Side-chain replacements in a minibinder designed against YwqN

The target was the putative bacterial NAD(P)H-dependent FMN-containing oxidoreductase YwqN, possibly a single domain of it: MPVGEAKPLLDVTLAATDLVFVSPVYWFSAPSPLKTYLDHWSAWLRIPGLNFKEGMAGKRLWVIATSGNREKAQPMLDSYRLCAEFLGMQWQEPLWGKGGAPDAVLADEAALAAAGTFFQAT

The starting design was a 69-residue minibinder: QFLDDAGVYVIFIDKDGEVIVVRLTDDGFRIIEKFDFDELLSFAIRLLRAASAAGPKDDDDDDDDDDDD

Modelled complex:
Amino acid sequence: MPVGEAKPLLDVTLAATDLVFVSPVYWFSAPSPLKTYLDHWSAWLRIPGLNFKEGMAGKRLWVIATSGNREKAQPMLDSYRLCAEFLGMQWQEPLWGKGGAPDAVLADEAALAAAGTFFQAT
Amino acid sequence: QFLDDAGVYVIFIDKDGEVIVVRLTDDGFRIIEKFDFDELLSFAIRLLRAASAAGPKDDDDDDDDDDDD
């Protein structure tokens, strides 16, 4: 996606102190729209004078994810953690729920309890 | 309202506590809501629901788990 069309995403990204990724797990990985967003980070790293890496340093990265079992989420979460560490961001403990359809996760009482305190660790 | 839809989102929280919710799709993105951080704390369960795949009965996980196992 051209830089000019992604400018609003860049602006909110650089202005944030915290980013939260919210998605299911598809094939142990980020769904394509989220991967596309992450690909913008590569383009932004290459813009002379933007200093994207310096601008991202210190920001907190949070993740909320669902999958049929927790193990399937771990490779996706590991990839996000490595991206965060590369940019000097602070990786936060993820929130995971057993899901599928939107309402399925409401049966995961442990996830609902964790959601109640999720952002309090900040 | 838009957080009731299953999907892919990135949420940005700035130094003043303003929250911007962006929905990502294969065709682009849409900024769908701005609100204060205190409102976000009440949304964690809605965000967990929003992270769910749209689809019947965990088909990607059931199919993957059943077929892989």
């Amino acid at each position: 996606m051209p830089v000019g069309e992604a400018k609003p995403l860049l602006d909110v990204t650089l202005a944030a102190t915290d980013l939260v990724f919210v998605s299911p797990v598809y094939w142990f990985s980020a769904p394509s729209p989220l991967k596309t967003y992450l690909d913008h980070w590569s383009a932004w790293l290459r813009i002379p004078g933007l200093n994207f890496k310096e601008g991202m340093a210190g920001k907190r990265l949070w993740v909320i994810a669902t999958s049929g079992n927790r193990e399937k989420a771990q490779p996706m979460l590991d990839s996000y953690r490595l991206c965060a560490e590369f940019l000097g961001m602070q990786w936060q403990e993820p929130l995971w729920g057993k899901g599928g359809a939107p309402d399925a996760v409401l049966a995961d009482e442990a996830a609902l309890a964790a959601a109640g305190t999720f952002f309090q660790a900040t | 309202q838009f957080l009731d839809d299953a999907g892919v989102y990135v949420i940005f929280i700035d130094k003043d506590g303003e929250v911007i919710v962006v929905r990502l799709t294969d065709d682009g993105f849409r900024i769908i809501e701005k609100f204060d951080f205190d409102e976000l704390l009440s949304f964690a369960i809605r965000l967990l629901r929003a992270a769910s795949a749209a689809g019947p009965k965990d088909d990607d996980d059931d199919d993957d788990d059943d077929d892989d196992d």

In the starting model, the binder's first strand paired with the target backbone from T17 to V22. Its three strands faced a largely nonpolar target surface including L9, V12, P33, L34 and Y37, while its helix lay against target I64, L95, V105, A115 and F119. All structures and outcomes described here were computed, and none was checked by experiment. Each trial made several replacements in the running best, initially the starting design, and was compared with it. Residues belong to the binder unless marked as the target's.

The first trial was I11->R/F12->M/L41->F. I11 had touched target V20 and V22, F12 had nestled among target V12, T13, A16, L19 and Y37, and L41 had met target F119. The variant was predicted to bind much more weakly. M12 retained only target V12 and A16, R11 exchanged target V22 for F119, and F41 moved to target A115 and G116. Losing the broad aromatic ring probably mattered, as may placing a charge on a nonpolar surface.

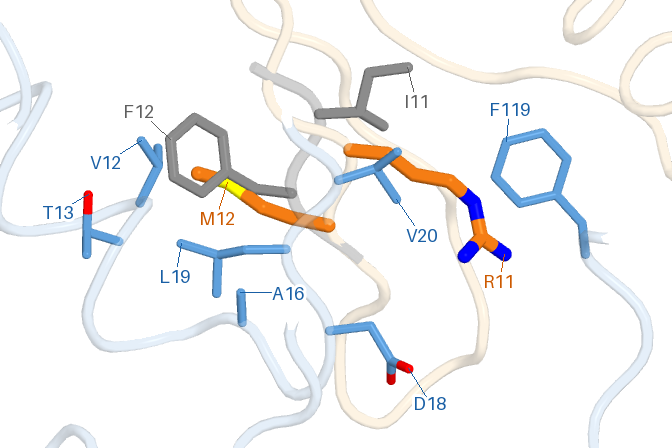
F12->M and I11->R near target V12, A16, V20 and F119, with old side chains in gray, new ones in orange and target residues in blue. Dashes in these pictures mark polar contacts in a single prediction; the discussion ignores those that don't recur across predictions.

In V8->T/I31->V/D64->P, only V8 had held steady contacts, with target S23, P31, P33 and L34. Predicted binding was essentially unchanged. T8 kept target S23 and L34, and the other two positions remained uninvolved. Threonine has nearly the shape of valine, which may explain the tolerance.

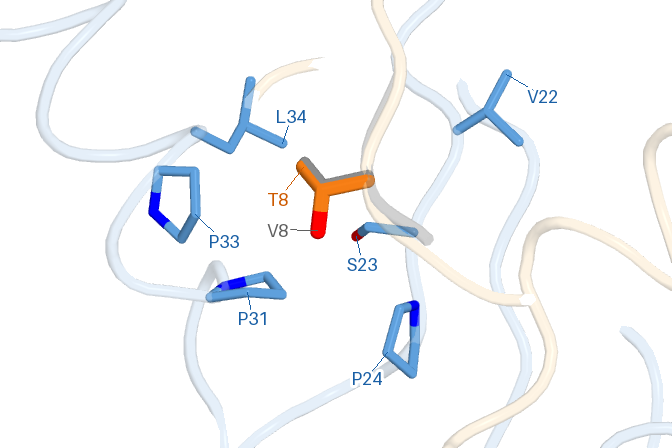
V8->T beside target S23, P31, P33 and L34.

The third trial was K15->R/L24->A/D58->E. K15 had grazed target A15 and T17, L24 had rested on target P33, L34 and Y37, and D58 had no stable partner. The model predicted similar binding. A24 kept only target P33, while E58 formed a salt bridge with target K72 and a hydrogen bond to the target G68 backbone. Gain and loss may have cancelled, or both may have been minor.

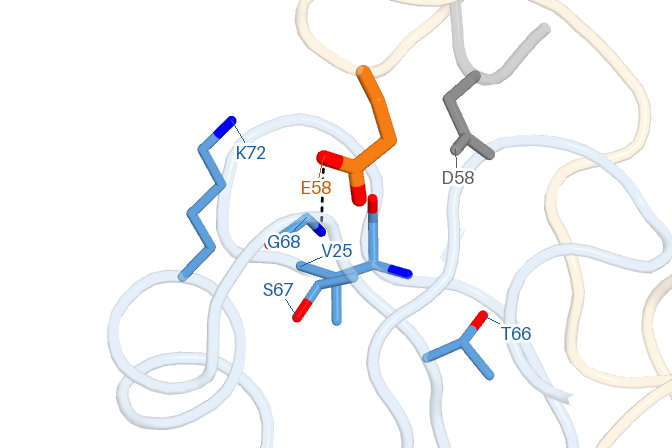
D58->E near target G68 and K72, with the old binder laid onto the new pose.

Next came V10->S/D14->S/I20->L/D61->E. V10 had lain against target F21 and Y37, D14 had skimmed target A15 to T17, I20 had touched target V12, and D61 had bonded to target G68 and K72. This design was predicted to bind more weakly. S14 and L20 behaved like their predecessors, but S10 hardly reached the target and E61 lost its partners. A small polar serine seems poorly suited to covering aromatic rings, although the lost salt bridge could also have contributed.

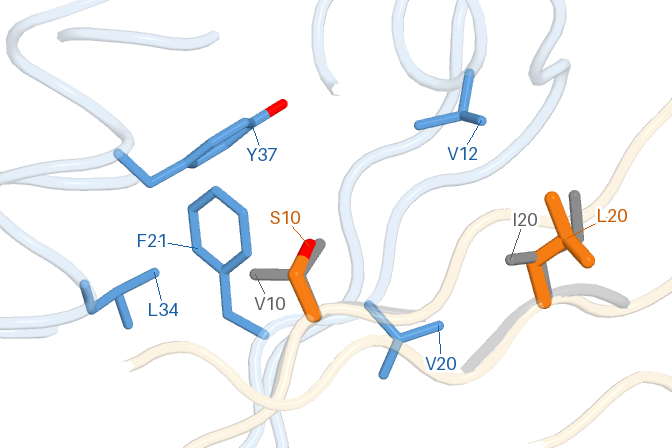
V10->S and I20->L with target V12, F21 and Y37.

The fifth trial was I13->V/L24->V/F29->L/D58->S. I13 had made backbone hydrogen bonds with target T17 and D18, L24 had covered target P33, L34 and Y37, F29 had covered target P8 and L9, and D58 had been free. Weaker binding was predicted. V13 kept its bonds, V24 retained only target P33, and L29 only target L9. Since alanine at 24 had lost the same contacts without an overall penalty, the cause was unclear.

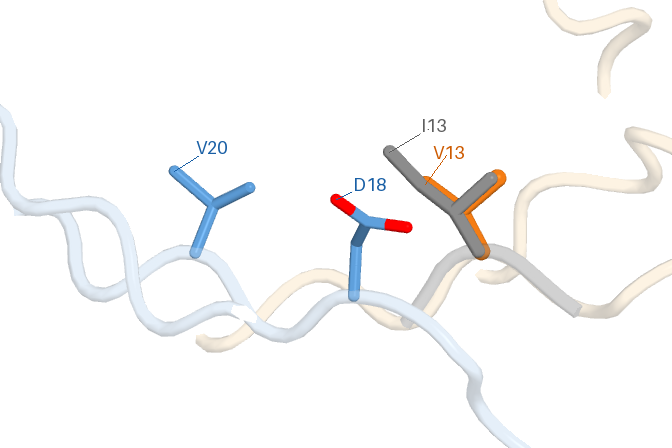
I13->V next to target D18 and V20.

F12->Q/F29->L/L40->A replaced the ring lying between target V12, L19 and Y37, the ring over target P8 and L9, and a leucine touching target F119. The variant was predicted to bind far more weakly, and the model could not place it reliably on the target. New contacts therefore could not be assigned. A polar amide in the hydrophobic site of F12 was a plausible cause, though all three replacements removed nonpolar surface.

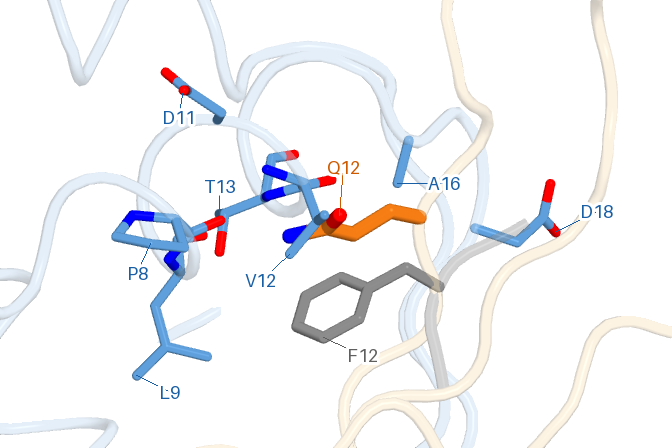
F12->Q near target V12, T13 and A16, with the variant laid onto the earlier design's pose.

The seventh trial was I20->T/R23->K/F29->P/S52->G. I20 had touched target V12, F29 target P8 and L9, and S52 target P102, whereas R23 had no lasting contact. The predicted strength of binding stayed about level. T20 only brushed target V12, P29 kept target L9, and the G52 backbone hydrogen-bonded to target T66. The large side chains at 20 and 29 thus appeared dispensable in this combination.

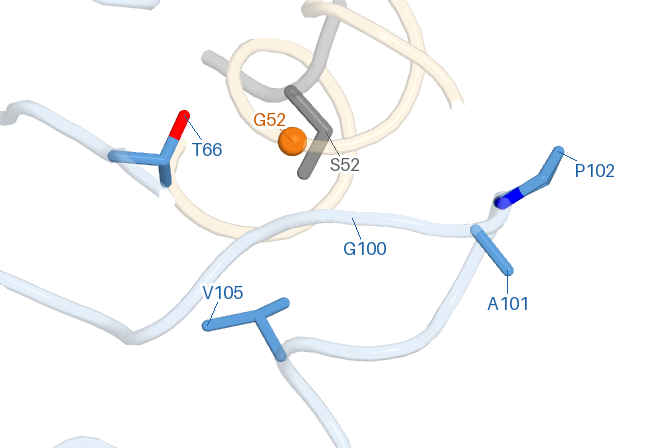
S52->G near target T66 and P102.

I11->Q/F29->S/D58->M changed the isoleucine over target V20 and V22, the ring over target P8 and L9, and the unengaged aspartate. The result was predicted to bind more weakly. Q11 preserved the backbone bond to target V20 but lost target V22, and S29 and M58 made only glancing contacts. As with arginine, a polar side chain at 11 may have been a poor match for the target's valines.

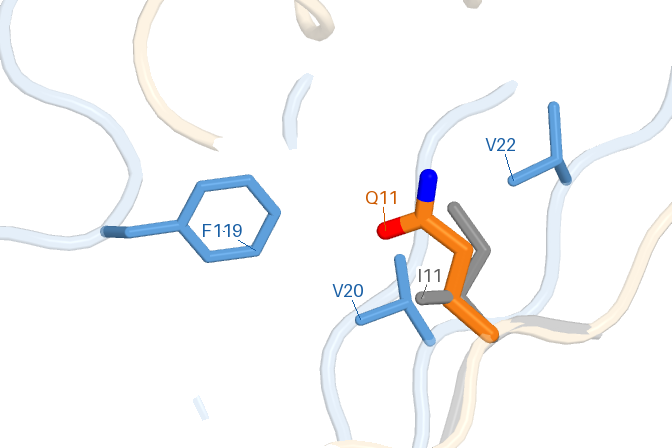
I11->Q with target V20, V22 and F119.

The ninth trial was V8->D/I13->K/A51->M. V8 had sat against target S23, P31, P33 and L34, I13 against target D18, and A51 among target V22, S23, I64 and A65, with a backbone bond to target T66. Predicted binding weakened. D8 lost target S23 and L34, and K13 kept its backbone bonds but turned toward target F119. M51 lost the bond to target T66, and the helix gave up contacts with target L112 and A115. Methionine may have been too long for this space, and the new charges lay beside nonpolar groups.

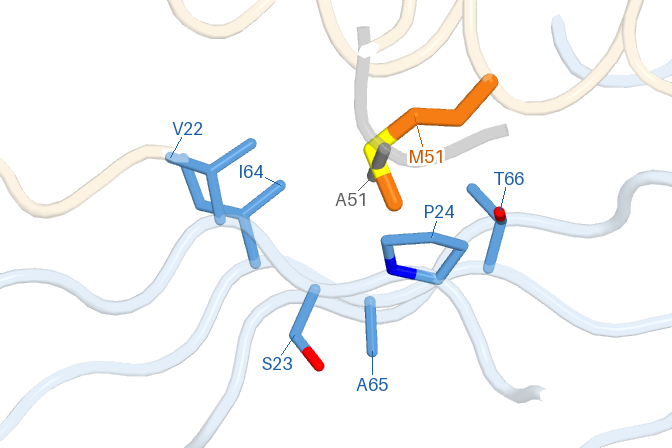
A51->M among target V22, S23, I64 and T66, with the old binder laid onto the new pose.

In Y9->F/D14->A/L48->F/D58->N, Y9 had paired with target V22, and L48 had occupied a pocket lined by target I64, L95, V105 and A111. Neither aspartate had been firmly engaged. This variant was predicted to bind more weakly. F9 kept the pairing, and F48 additionally reached target T66, W96 and G97, but A44 and L47 lost target A115 and I64, respectively. The ring may have propped the helix away from the surface.

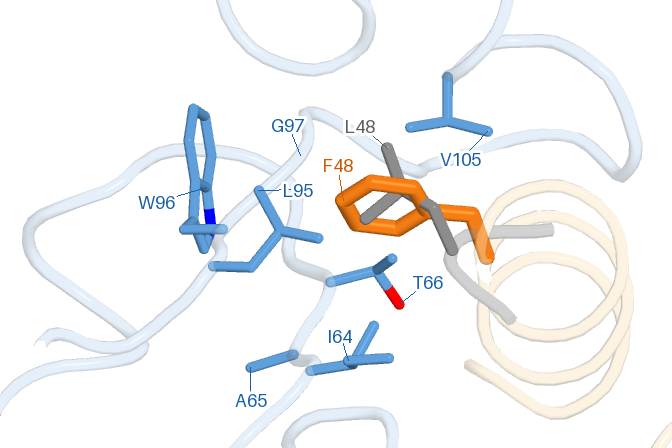
L48->F among target I64, L95, W96 and V105.

The eleventh trial, K15->P/F29->R/L48->A, altered the same pocket residue, the lysine near target T17 and the ring over target P8 and L9. The prediction was for weaker binding. P15 touched target T17, R29 only grazed target E5, and A48 retained just target V105, while A51 lost its bond to target T66. Alanine probably left the pocket underfilled.

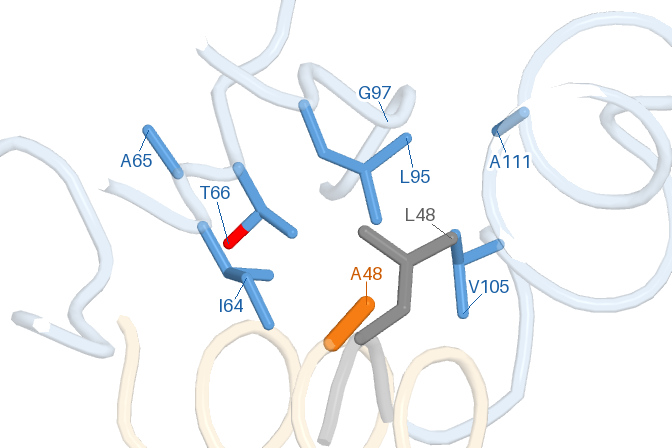
L48->A facing target I64, L95, V105 and A111.

D14->S/F37->Y/L41->Y/S52->A followed. D14 and F37 had been marginal, near target T17 and F119 respectively, while L41 had touched target F119 and S52 target P102. The design was predicted to bind about as well as the running best. Y37 hydrogen-bonded to the target F119 backbone, Y41 met target G116, and A52 bonded to target T66 and touched target V105. A51 meanwhile lost target V22 and I64, perhaps offsetting these gains.

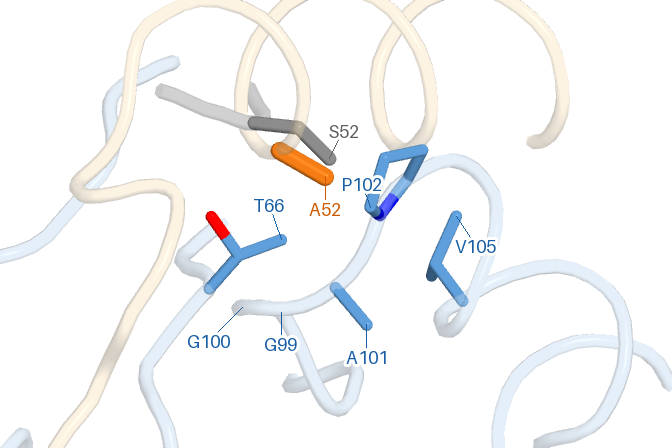
S52->A near target T66, P102 and V105.

The thirteenth trial was A6->Q/I11->V/F29->E. A6 had brushed target P102, I11 had covered target V20 and V22, and F29 target P8 and L9. No appreciable change in binding was predicted. Q6 gained a hydrogen bond to target D103, and E29 had no steady partner. V11 lost target V22 just as Q11 had, suggesting that a nonpolar, beta-branched side chain, which favors strands, mattered more than that contact.

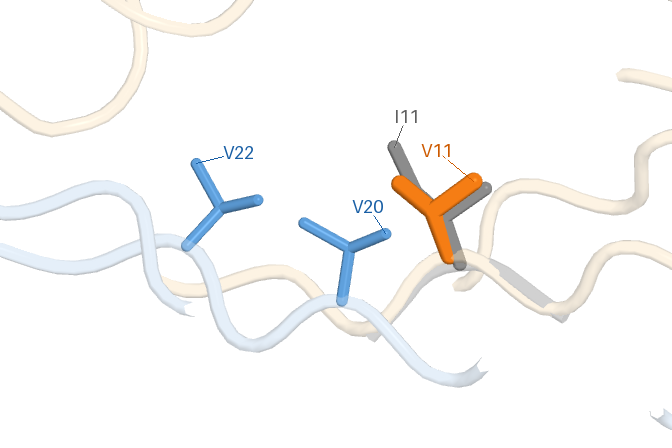
I11->V beside target V20 and V22.

Then came V8->P/I11->V/D27->K/A44->V. V8 had adjoined target S23, P31, P33 and L34, I11 target V20 and V22, and A44 target A115, while D27 had been free. This design was predicted to bind more tightly and became the running best, carrying all four replacements forward. V44 extended to target F118 and F119, P8 kept target P31, P33 and L34, V11 kept target V20, and K27 stayed free. Valine plausibly filled spare room beneath the helix, and proline may have stiffened the entry to the first strand, but neither was tested alone.

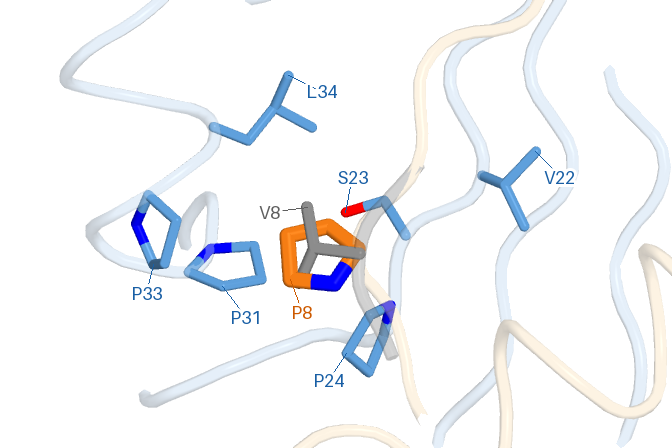
V8->P beside target P31, P33 and L34.

The fifteenth trial was V44->I/L48->I/D59->R. V44 had touched target A115, F118 and F119, L48 had filled its pocket, and D59 had lain against target Y26 and W27. The variant was predicted to bind more weakly than the new running best. I44 traded target A115 and F118 for I64, I48 lost target A111, and R59 disengaged. These helix positions seemed sensitive to shape as well as hydrophobicity.

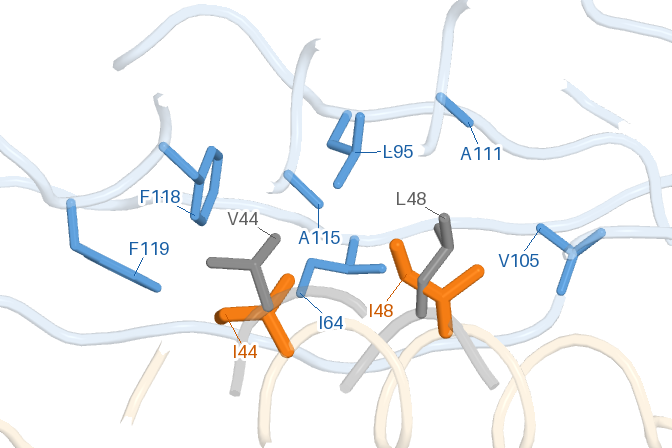
L48->I and V44->I among target I64, L95, A111, A115 and F119.

In I31->S/V44->Y/R49->K/P56->S, I31 had touched target P8 and V44 the patch around target F118. R49 had formed a salt bridge with target D103, and the P56 backbone had bonded to target Y26. Much weaker binding was predicted. The binder shifted, Y44 reached target I64 and L95, and the other three positions lost their partners. Tyrosine was probably too bulky here, and lysine, despite its charge, did not reproduce the arginine's salt bridge.

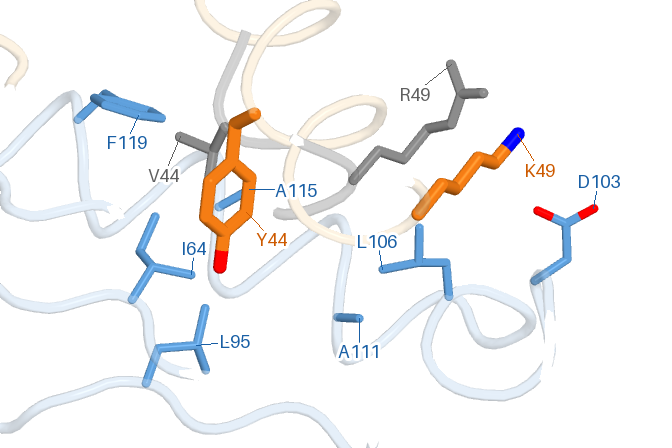
V44->Y and R49->K near target I64, L95, D103 and F119.

The seventeenth trial was F12->L/L24->F/A51->I/D59->Y. F12 had spanned the site from target L9 to Y37, L24 had touched target P33 and L34, A51 target V22, I64 and A65, and D59 target Y26 and W27. The model predicted weaker binding. F24, I51 and Y59 all found new neighbors, but L12 lost target L9, T13 and Y37. Leucine apparently could not stand in for the ring, and the added bulk at 51 may have crowded the helix.

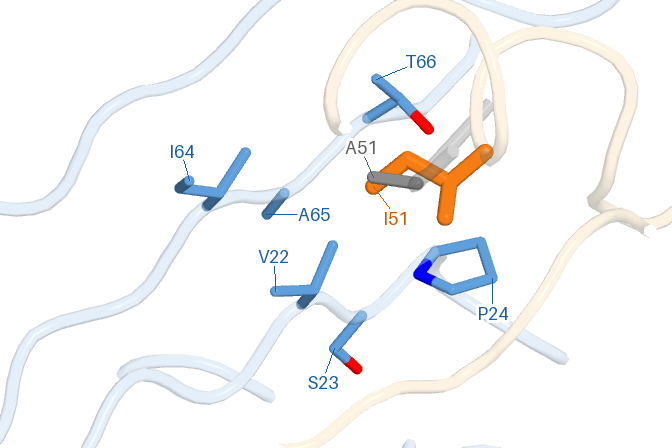
A51->I among target V22, S23, P24, I64 and T66.

D26->K/A53->P/D58->S changed loosely engaged loop residues: D26 had grazed target P33, A53 had grazed target P102, and D58 had no steady partner. The design was predicted to bind more tightly and became the running best. P53 settled against target P24, Y26 and G100, while K26 remained marginal and S58 free. Proline offered the clearest explanation, adding nonpolar contact and restraining the loop after the helix, although removing two negative charges may also have helped.

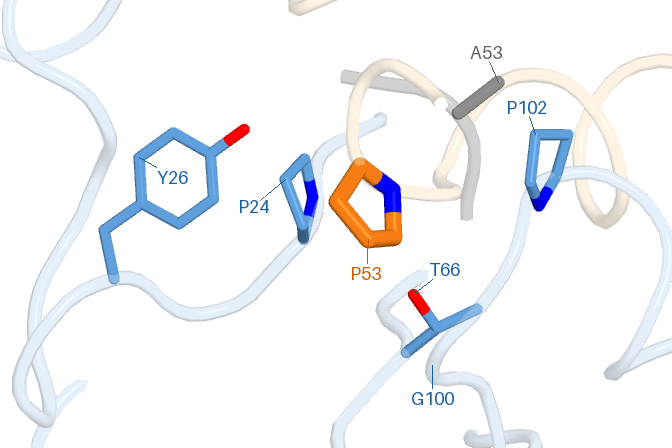
A53->P against target P24, Y26 and G100.

The best design overall combined V8->P/I11->V/D26->K/D27->K/A44->V/A53->P/D58->S. It had a confidently modelled interface and was predicted to bind much more tightly than the starting design.

Its sequence was: QFLDDAGPYVVFIDKDGEVIVVRLTKKGFRIIEKFDFDELLSFVIRLLRAASPAGPKSDDDDDDDDDDD

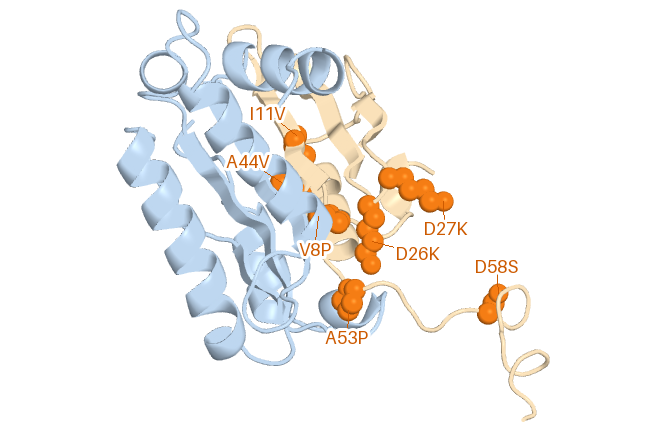
The whole final complex, with the target in pale blue, the binder in pale orange and side chains that differ from the start as orange spheres.

Because replacements always came in groups, the preferences of individual positions remain inferences. The predictions favored a first strand paired through its backbone with target T17 to V22, carrying nonpolar, branched side chains at 10, 11 and 13 and phenylalanine at 12. On the helix they favored valine at 44 against target F118 and F119, leucine at 48 in the pocket by target I64 and L95, arginine at 49 for target D103, and a small alanine at 51. Prolines at 8 and 53 suited the flanking loops, whereas positions 20, 29 and 52 tolerated some substitution. The predictions argued against polar side chains at 10 to 12, any loss of the ring at 12, large residues at 44 or 51, and a change of size or shape at 48, even where a bigger side chain touched more of the target.